Interviewer: The target is a pentapeptide repeat-containing protein from Rhizobiaceae: MSSLFERLVWQAGAEFRQGRNIGGAALGRFAGISAAALLLASGAAQSAFAGDCDNVVAAPGIDWSSCSKTNIMLPGSDLHGANLAGAHFDSTDLSNANLTSANLEKATLVRTWLKNARAEGTNFAKIEAYRSDFSNVVANGATFANAELQRAEFSGAQLANVDFQKAELGRADFDKAVLTGVNFSFANLSRATLSGVTIQGPVTFGGAFLYLTRIEGIDLSAATGLVQTQVNLACGDQTTILPPGLKAPGSWPCPPDDKD

The starting minibinder is: MSKYLKVEVRKLSDDDEPLPDSETYKFFLDEVETEEEAIEDMKDLGEALVRVFEKNGVEVKDVKESDKNVIIYAEYDGKKYRITVTPV

The predicted pose of the binder on its target:
């Protein structure tokens, strides 16, 4: 056996362990030196940049930057245009909130409830949002660039002109979402559910990782940046419509694991 | 309880029959307390293998993932390979 596979298997093992440590932090497991080193290296996360954290009443344009708002009830809050950069909303109820044009860059939203929120033009870049619930969110024009969204729920979301470039969307659920002009370039969609989406305009997949991504029954005929090697990794079926020049692999539908 | 993930790389004939040429690698499961965690680690390692192979000119032809194993069928330099990840 050539040394190539030895090198690549050990490289995969190294990436797996590095991703597990980072994923463990996103899964709520903060252990080890790398999480502490990230906090120390980022210095800018220190309280010198915190907003008006003593103001406990949600209001349009409020500055809650870097504030801790974890484990609280803020349903229906009006936070449009708010500065929420670096704020911590882990396990907070923001269902039905108005986040229109708010800045949540680098906020933590782990297990945050955002069901039915209005988030048009909202900046969600670089958020940590493991298991967040964006069900039925209206997020037209929002950005999730570089966001950590593993296991996030986007069921029924309205996503026109949304930027997910480089987002971590492993196991995210987009069932019944409406996608118009969505950018998934370089996103990790591993095991994400795209079955059940309605595509009403171009959707871009250039460089996206589609490992076991569920695309059964969806119409990708207008998708851009999609190549055969991405399709070969995904899980579609006989009702999936692909762009011209792409072919369903013989592995579709994905093999049942109940055959022994 | 599984203690490690075994990765087996096995050459295949042109007719997809397993050849005797194989290599095995072990990745010990640190801080794993349940078999469900071991299965998730197995799936994550399988995903990492595919990503690394695709970046390095190993063409992945098929992946079969279950709670028992991950099986990757790949080609490199005109040769066929089967890579299997299994909790042990």
């Amino acid at each position: 056996m050539s040394s190539l596979f030895e090198r690549l298997v050990w490289q995969a093992g190294a990436e797996f362990r590095q991703g597990r440590n980072i994923g463990g932090a996103a899964l709520g497991r903060f252990a080890g030196i790398s999480a502490a080193a990230l906090l120390l290296a980022s210095g800018a996360a220190q309280s010198a940049f915190a907003g008006d954290c003593d103001n406990v009443v949600a209001a349009p344009g409020i500055d809650w930057s870097s504030c801790s708002k974890t484990n609280i009830m803020l349903p229906g809050s009006d936070l449009h245009g708010a500065n929420l950069a670096g704020a911590h909303f882990d396990s907070t109820d923001l269902s039905n909130a108005n986040l229109t044009s708010a800045n949540l860059e680098k906020a933590t939203l782990v297990r945050t409830w955002l069901k039915n929120a209005r988030a048009e033009g909202t900046n969600f870049a670089k958020i940590e949002a493991y298991r967040s619930d964006f069900s039925n969110v209206v997020a037209n024009g929002a950005t999730f660039a570089n966001a950590e969204l593993q296991r996030a729920e986007f069921s029924g979301a309205q996503l026109a002109n949304v930027d997910f470039q480089k987002a971590e969307l492993g196991r995210a659920d987009f069932d019944k979402a409406v996608l118009t002009g969505v950018n998934f370039s370089f996103a990790n969609l591993s095991r994400a559910t795209l079955s059940g989406v309605t595509i009403q305009g171009p959707v871009t997949f250039g460089g996206a990782f589609l490992y076991l991504t569920r695309i059964e029954g969806i119409d990708l005929s207008a998708a851009t940046g999609l190549v055969q090697t991405q399709v070969n990794l995904a899980c579609g079926d006989q009702t999936t419509i692909l762009p011209p020049g792409l072919k369903a692999p013989g592995s579709w539908p994905c093999p049942p694991d109940d055959k022994d | 309880m599984s203690k490690y993930l075994k990765v087996e790389v096995r050459k295949l004939s042109d007719d997809d029959e397993p050849l005797p040429d194989s290599e095995t690698y072990k990745f010990f499961l640190d801080e794993v307390e349940t078999e469900e965690e071991a299965i998730e680690d197995m799936k994550d390692l399988g995903e990492a293998l595919v990503r690394v192979f695709e970046k390095n000119g190993v063409e992945v032809k098929d992946v079969k993932e279950s709670d028992k194993n991950v099986i990757i069928y790949a080609e490199y330099d005109g040769k066929k390979y089967r890579i299997t990840v299994t909790p042990v």

Designer: Every structure and effect on binding here is a computer prediction rather than a measurement.

Interviewer: Binder Leu45, in the helix, touches target Phe16, while loop residue Ser66 has no steady contact. What affinity change is expected for L45F with S66T?

Designer: A predicted increase, so both swaps stay. Phe45 reaches target Ala12 and Gly13 as well as Phe16. Its ring probably fills space beside those small residues, though Thr66, still without steady contact, could contribute.

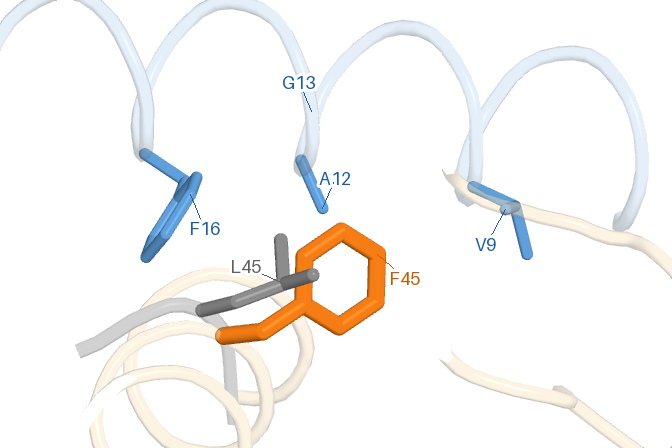
L45F beside target Ala12, Gly13 and Phe16, with the old side chain gray, the new orange and target residues blue. These views use one predicted model apiece and draw its polar contacts as dashes; the description keeps to bonds found in a majority of the models.

Interviewer: On the binder's strands, Glu23 touches target Met1 and Ser2, and Glu65 meets target Arg191 and Leu212. With E23D and E65M, is binding stronger or weaker?

Designer: Far weaker, by prediction. The binder cannot be placed reliably, so contacts cannot tell us why.

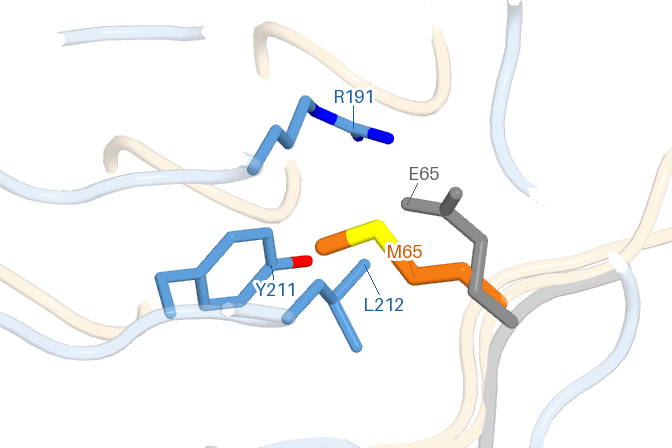
E65M overlaid on the earlier pose, near target Arg191 and Leu212.

Interviewer: Binder Tyr25 touches target Ser2, Phe5, Glu6 and Val9, while Asp62 hydrogen-bonds to target Gly250 and Ser251. Do Y25G and D62K make the binder less effective?

Designer: Yes, less effective as modelled. Gly25 loses steady contact, and Lys62 touches target Ser251 without hydrogen bonds. Either loss could matter, and glycine may also loosen its strand.

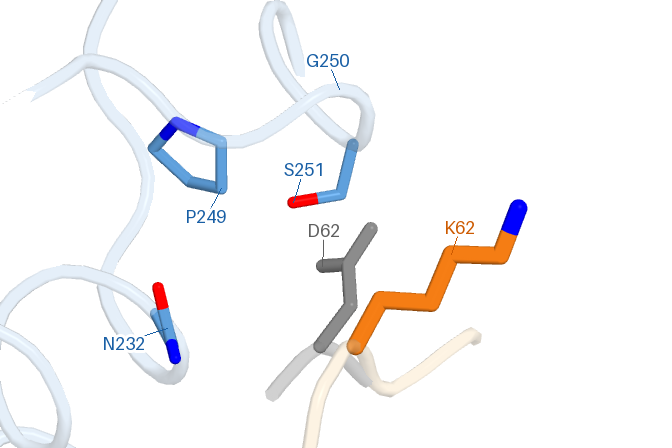
D62K near target Gly250 and Ser251.

Interviewer: Binder strand residue Val9 touches target Phe5, which Ile83 only grazes. How would V9L with I83M fare against the best design so far?

Designer: Likely on par, so neither is kept. Leu9 still meets target Phe5, and Met83 reaches target Phe5 and Val9. Binder Val7 and Tyr25 lose contacts there, perhaps cancelling the gain.

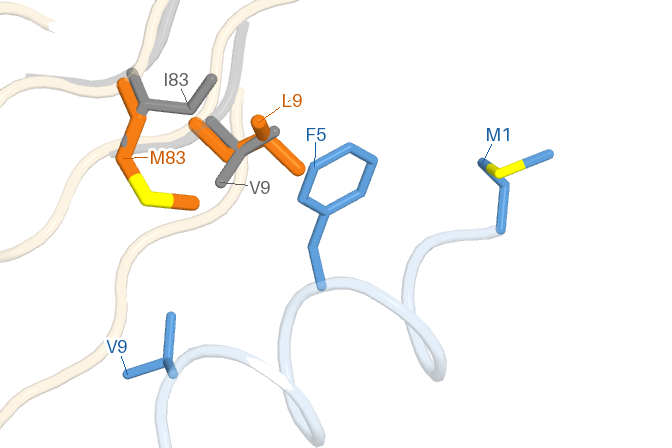
V9L and I83M near target Met1, Phe5 and Val9.

Interviewer: Binder loop residue Leu29 touches target Phe16, and helix residue Val52 lies against target Leu8, Gln11, Ala12 and Glu15. How should affinity change with L29S and V52E?

Designer: A decrease is expected. Ser29 loses its contact, and Glu52 brings negative charge near target Glu15. Lost packing and repulsion are both plausible causes.

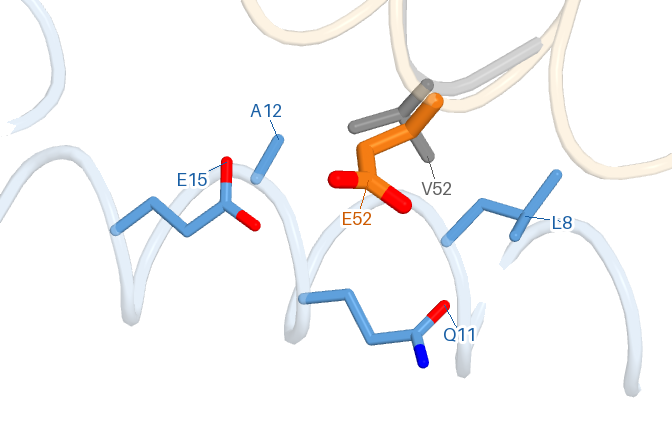
V52E near target Gln11, Ala12 and Glu15.

Interviewer: Binder Asp41, in the helix, touches target Phe16 and salt-bridges to Arg20, as binder Glu65 does to Arg191. Stronger or weaker with D41A and E65L?

Designer: Stronger in the prediction, and both carry forward. Ala41 keeps target Phe16, Leu65 meets target Cys254 and Pro255, and binder Glu40 takes over Arg191. Nonpolar packing may outweigh the lost bridges, but neither swap is isolated.

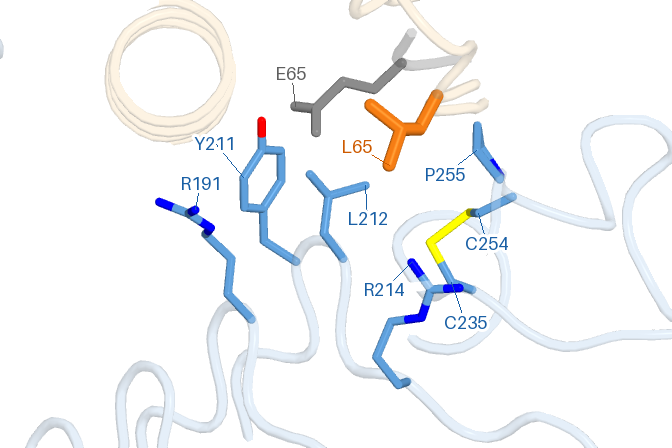
E65L near target Arg191, Cys254 and Pro255.

Interviewer: Binder Tyr25 now touches target Glu6 and Val9. Helix residue Asp44 meets target Phe16 and pairs with Arg20, Arg171 and Arg191. Do Y25M and D44E impair binding?

Designer: Yes, severely, as computed. No dependable pose emerges. Longer glutamate might fit the arginine cluster poorly, but losing the tyrosine ring could also matter.

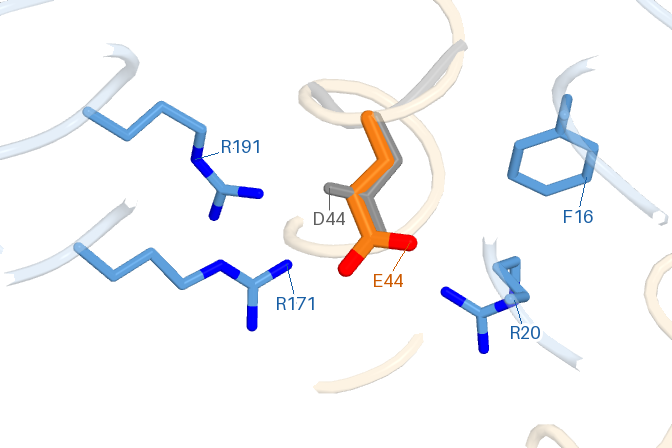
D44E overlaid on the earlier pose, near target Arg20, Arg171 and Arg191.

Interviewer: Binder Asp62 hydrogen-bonds to target Ser251, and Leu65 rests against target Cys254 and Pro255. How would a variant carrying D62L and L65M fare?

Designer: Likely far worse than the best design so far. Its placement is too uncertain to explain why. Methionine at 65 has now accompanied two large setbacks, though never alone.

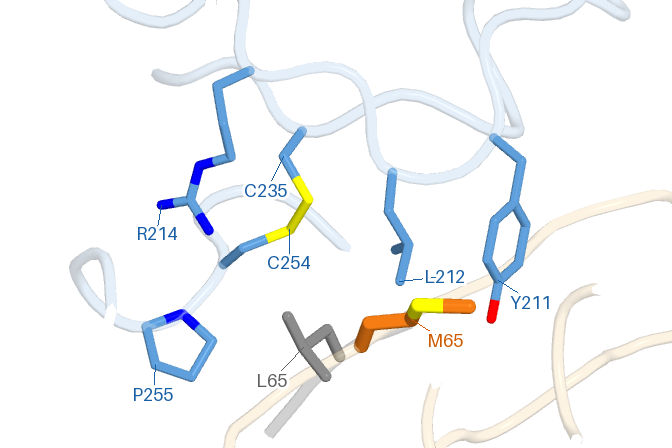
L65M overlaid on the earlier pose, near target Cys254 and Pro255.

Interviewer: Binder strand residue Tyr81 touches target Met1 and Phe5. What is expected for affinity if Y81T joins D44E at the target's arginine cluster?

Designer: A large predicted decrease, with no trustworthy pose. Suspicion of Glu44 grows, although threonine also removes an aromatic ring.

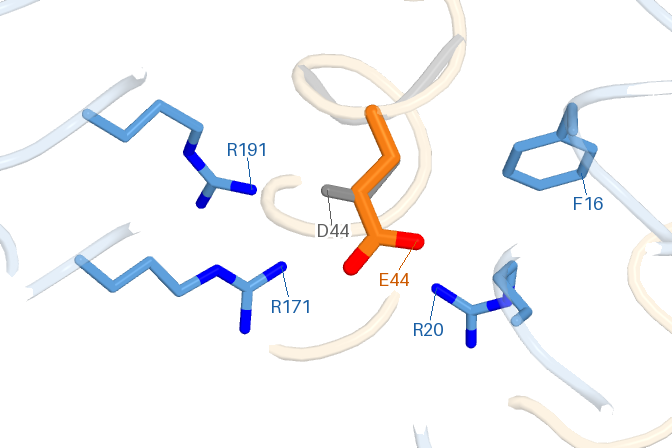
D44E superimposed on the earlier pose, beside target Phe16, Arg20, Arg171 and Arg191.

Interviewer: Binder Ala41 touches target Phe16, and Val52 touches target Leu8, Gln11 and Ala12. Is binding stronger or weaker with A41Y and V52N?

Designer: Much weaker, as modelled. Tyr41 retains target Phe16, while Asn52 hydrogen-bonds to the backbone of target Leu8 but leaves Gln11 and Ala12. As with glutamate, a polar side chain may suit this patch poorly, though tyrosine's bulk is another suspect.

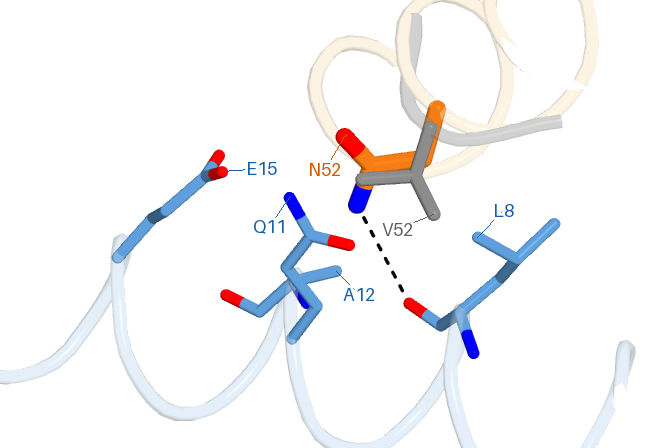
V52N near target Leu8, Gln11 and Ala12.

Interviewer: Binder strand residues Lys6 and Phe28 have no steady target contact. Do K6E and F28R make the binder less effective?

Designer: No, it is predicted to be more effective, and both stay. Arg28 makes a backbone hydrogen bond to target Arg17, which also pairs with binder Asp30, and binder Val50 reaches target Leu233. Glu6 makes no steady contact, so the benefit may come indirectly, through how the binder sits.

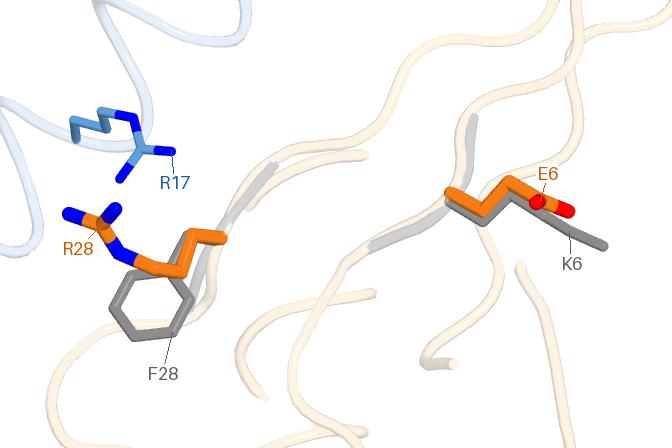
F28R and K6E, shown with target Arg17.

Interviewer: Binder strand residue Phe27 covers target Val9, Trp10 and Gly13, and Asp44 holds the target's arginines. How would F27Y with D44S compare with the best design so far?

Designer: Likely far worse. The binder shifts, with Tyr27 hydrogen-bonding to target Gly13 and Arg17 but leaving Val9 and Trp10. Ser44 keeps only target Phe16. The new bonds apparently cannot replace the lost packing and salt bridges.

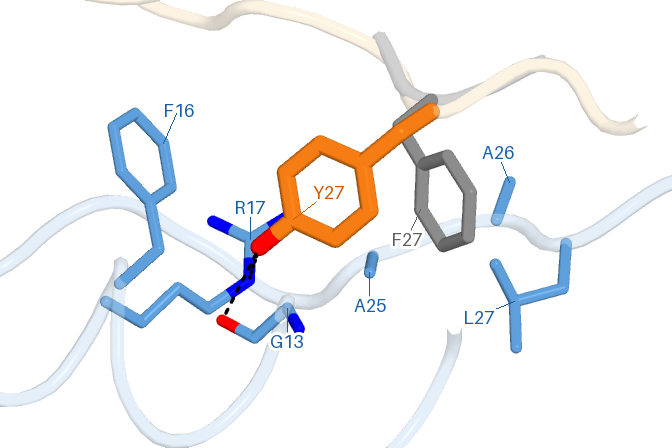
F27Y near target Gly13, Phe16 and Arg17, with the old binder overlaid on the new pose.

Interviewer: Binder Val63 touches target Leu233 and makes backbone hydrogen bonds with Asn232 and Ser251. Binder Thr66 grazes target Pro255. What affinity change is expected from V63S and T66Y?

Designer: A large computed decrease. The binder moves, with Ser63 brushing target Leu38 and Tyr66 meeting target Val56, Ile72 and Leu74. Serine may weaken the strand's anchoring, or the new ring may favor another surface.

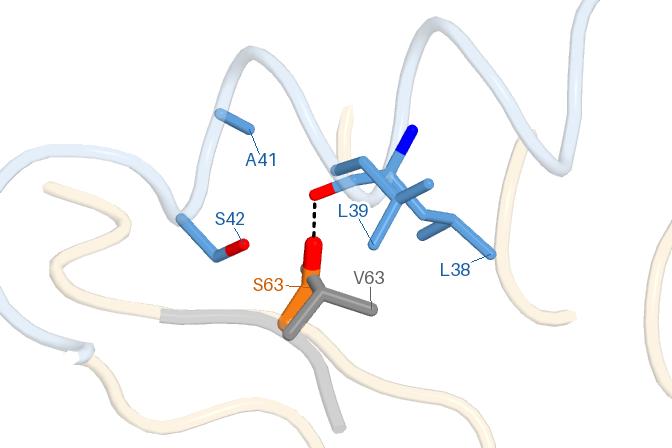
V63S near target Leu38 and Leu39, with the old binder overlaid on the new pose.

Interviewer: In the binder's helix, Lys43 touches target Arg191, Tyr211 and Leu212. Glu47 hydrogen-bonds to target Ser190 and lies against Phe209 and Tyr211. Stronger or weaker with K43R and E47D?

Designer: Predicted to be far weaker, with no reliable placement. Both charges are preserved, so side-chain length or shape probably matters here.

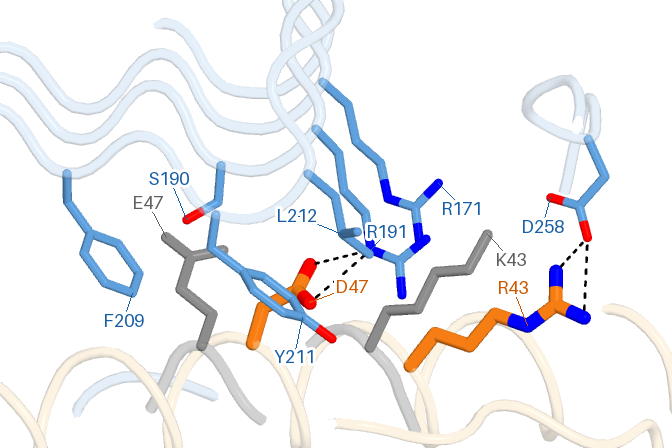
E47D and K43R near target Ser190, Arg191 and Tyr211.

Interviewer: Does binding suffer with E47N, at that same contact with target Ser190, plus T66W beside target Pro255?

Designer: Yes, greatly, in the prediction. The pose changes, Asn47 has no steady contact, and Trp66 meets target Val56, Lys69 and Ile72. This resembles Tyr66, suggesting large rings there encourage another pose, although both variants also alter a likely anchor.

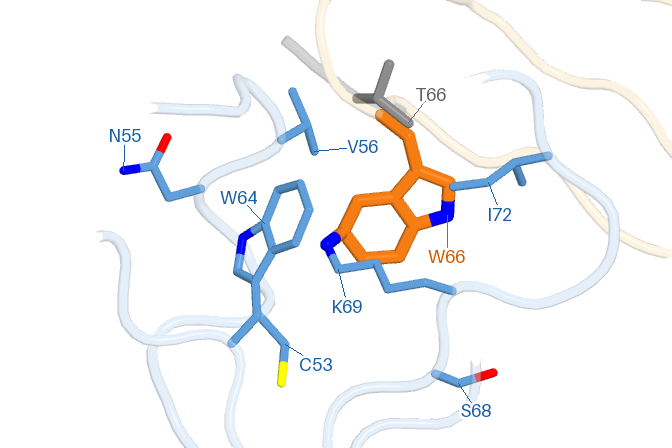
T66W near target Val56, Lys69 and Ile72, with the old binder overlaid on the new pose.

Interviewer: Binder Asp44 bridges the target's arginines, while helix residue Glu54 skims target Phe209 and Leu233. How would D44V with E54L fare?

Designer: Likely far worse than the best design so far. Val44 keeps target Phe16 but cannot form salt bridges, and Leu54 only brushes target Leu233. The missing charge at 44 seems the likelier cause.

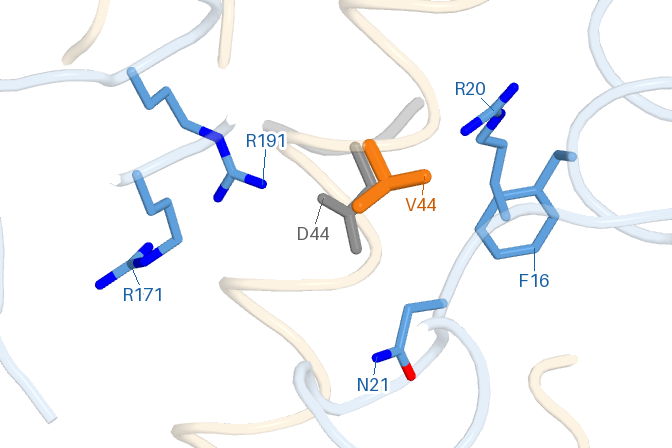
D44V near target Phe16, Arg20, Arg171 and Arg191.

Interviewer: Which design is best overall?

Designer: The one carrying K6E, F28R, D41A, L45F, E65L and S66T, predicted to bind far better than the start: MSKYLEVEVRKLSDDDEPLPDSETYKFRLDEVETEEEAIEAMKDFGEALVRVFEKNGVEVKDVKLTDKNVIIYAEYDGKKYRITVTPV

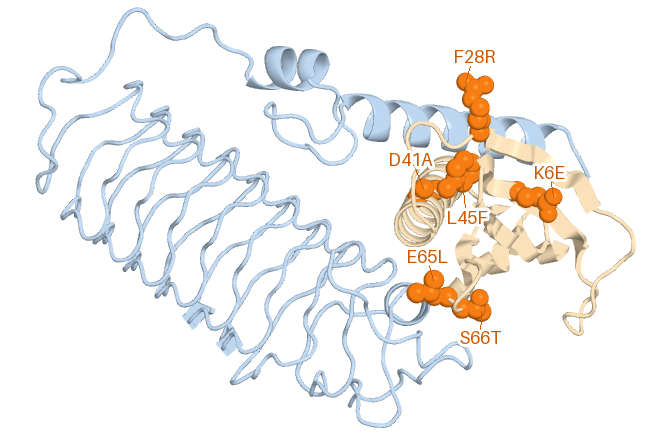
The final complex, with the target pale blue, the binder pale orange and changed side chains as orange spheres.

Interviewer: What does this target want from a binder?

Designer: The predictions favor aromatic and nonpolar side chains along the target helix from Phe5 to Phe16, supplied by binder Tyr25, Phe27, Phe45, Val52 and Tyr81. They favor a short acid, Asp44, among the target's arginines, and a longer one, Glu47, reaching target Ser190. Binder Asp62, Val63 and Leu65 add hydrogen bonds and packing around target Asn232, Ser251 and Pro255, while binder Arg28 and Asp30 engage target Arg17.

They disfavor replacing binder Asp44, shortening Glu47, removing the ring at 25, putting polar residues at 52 and adding large rings at 66. Because the swaps come in pairs, each of these preferences remains an inference.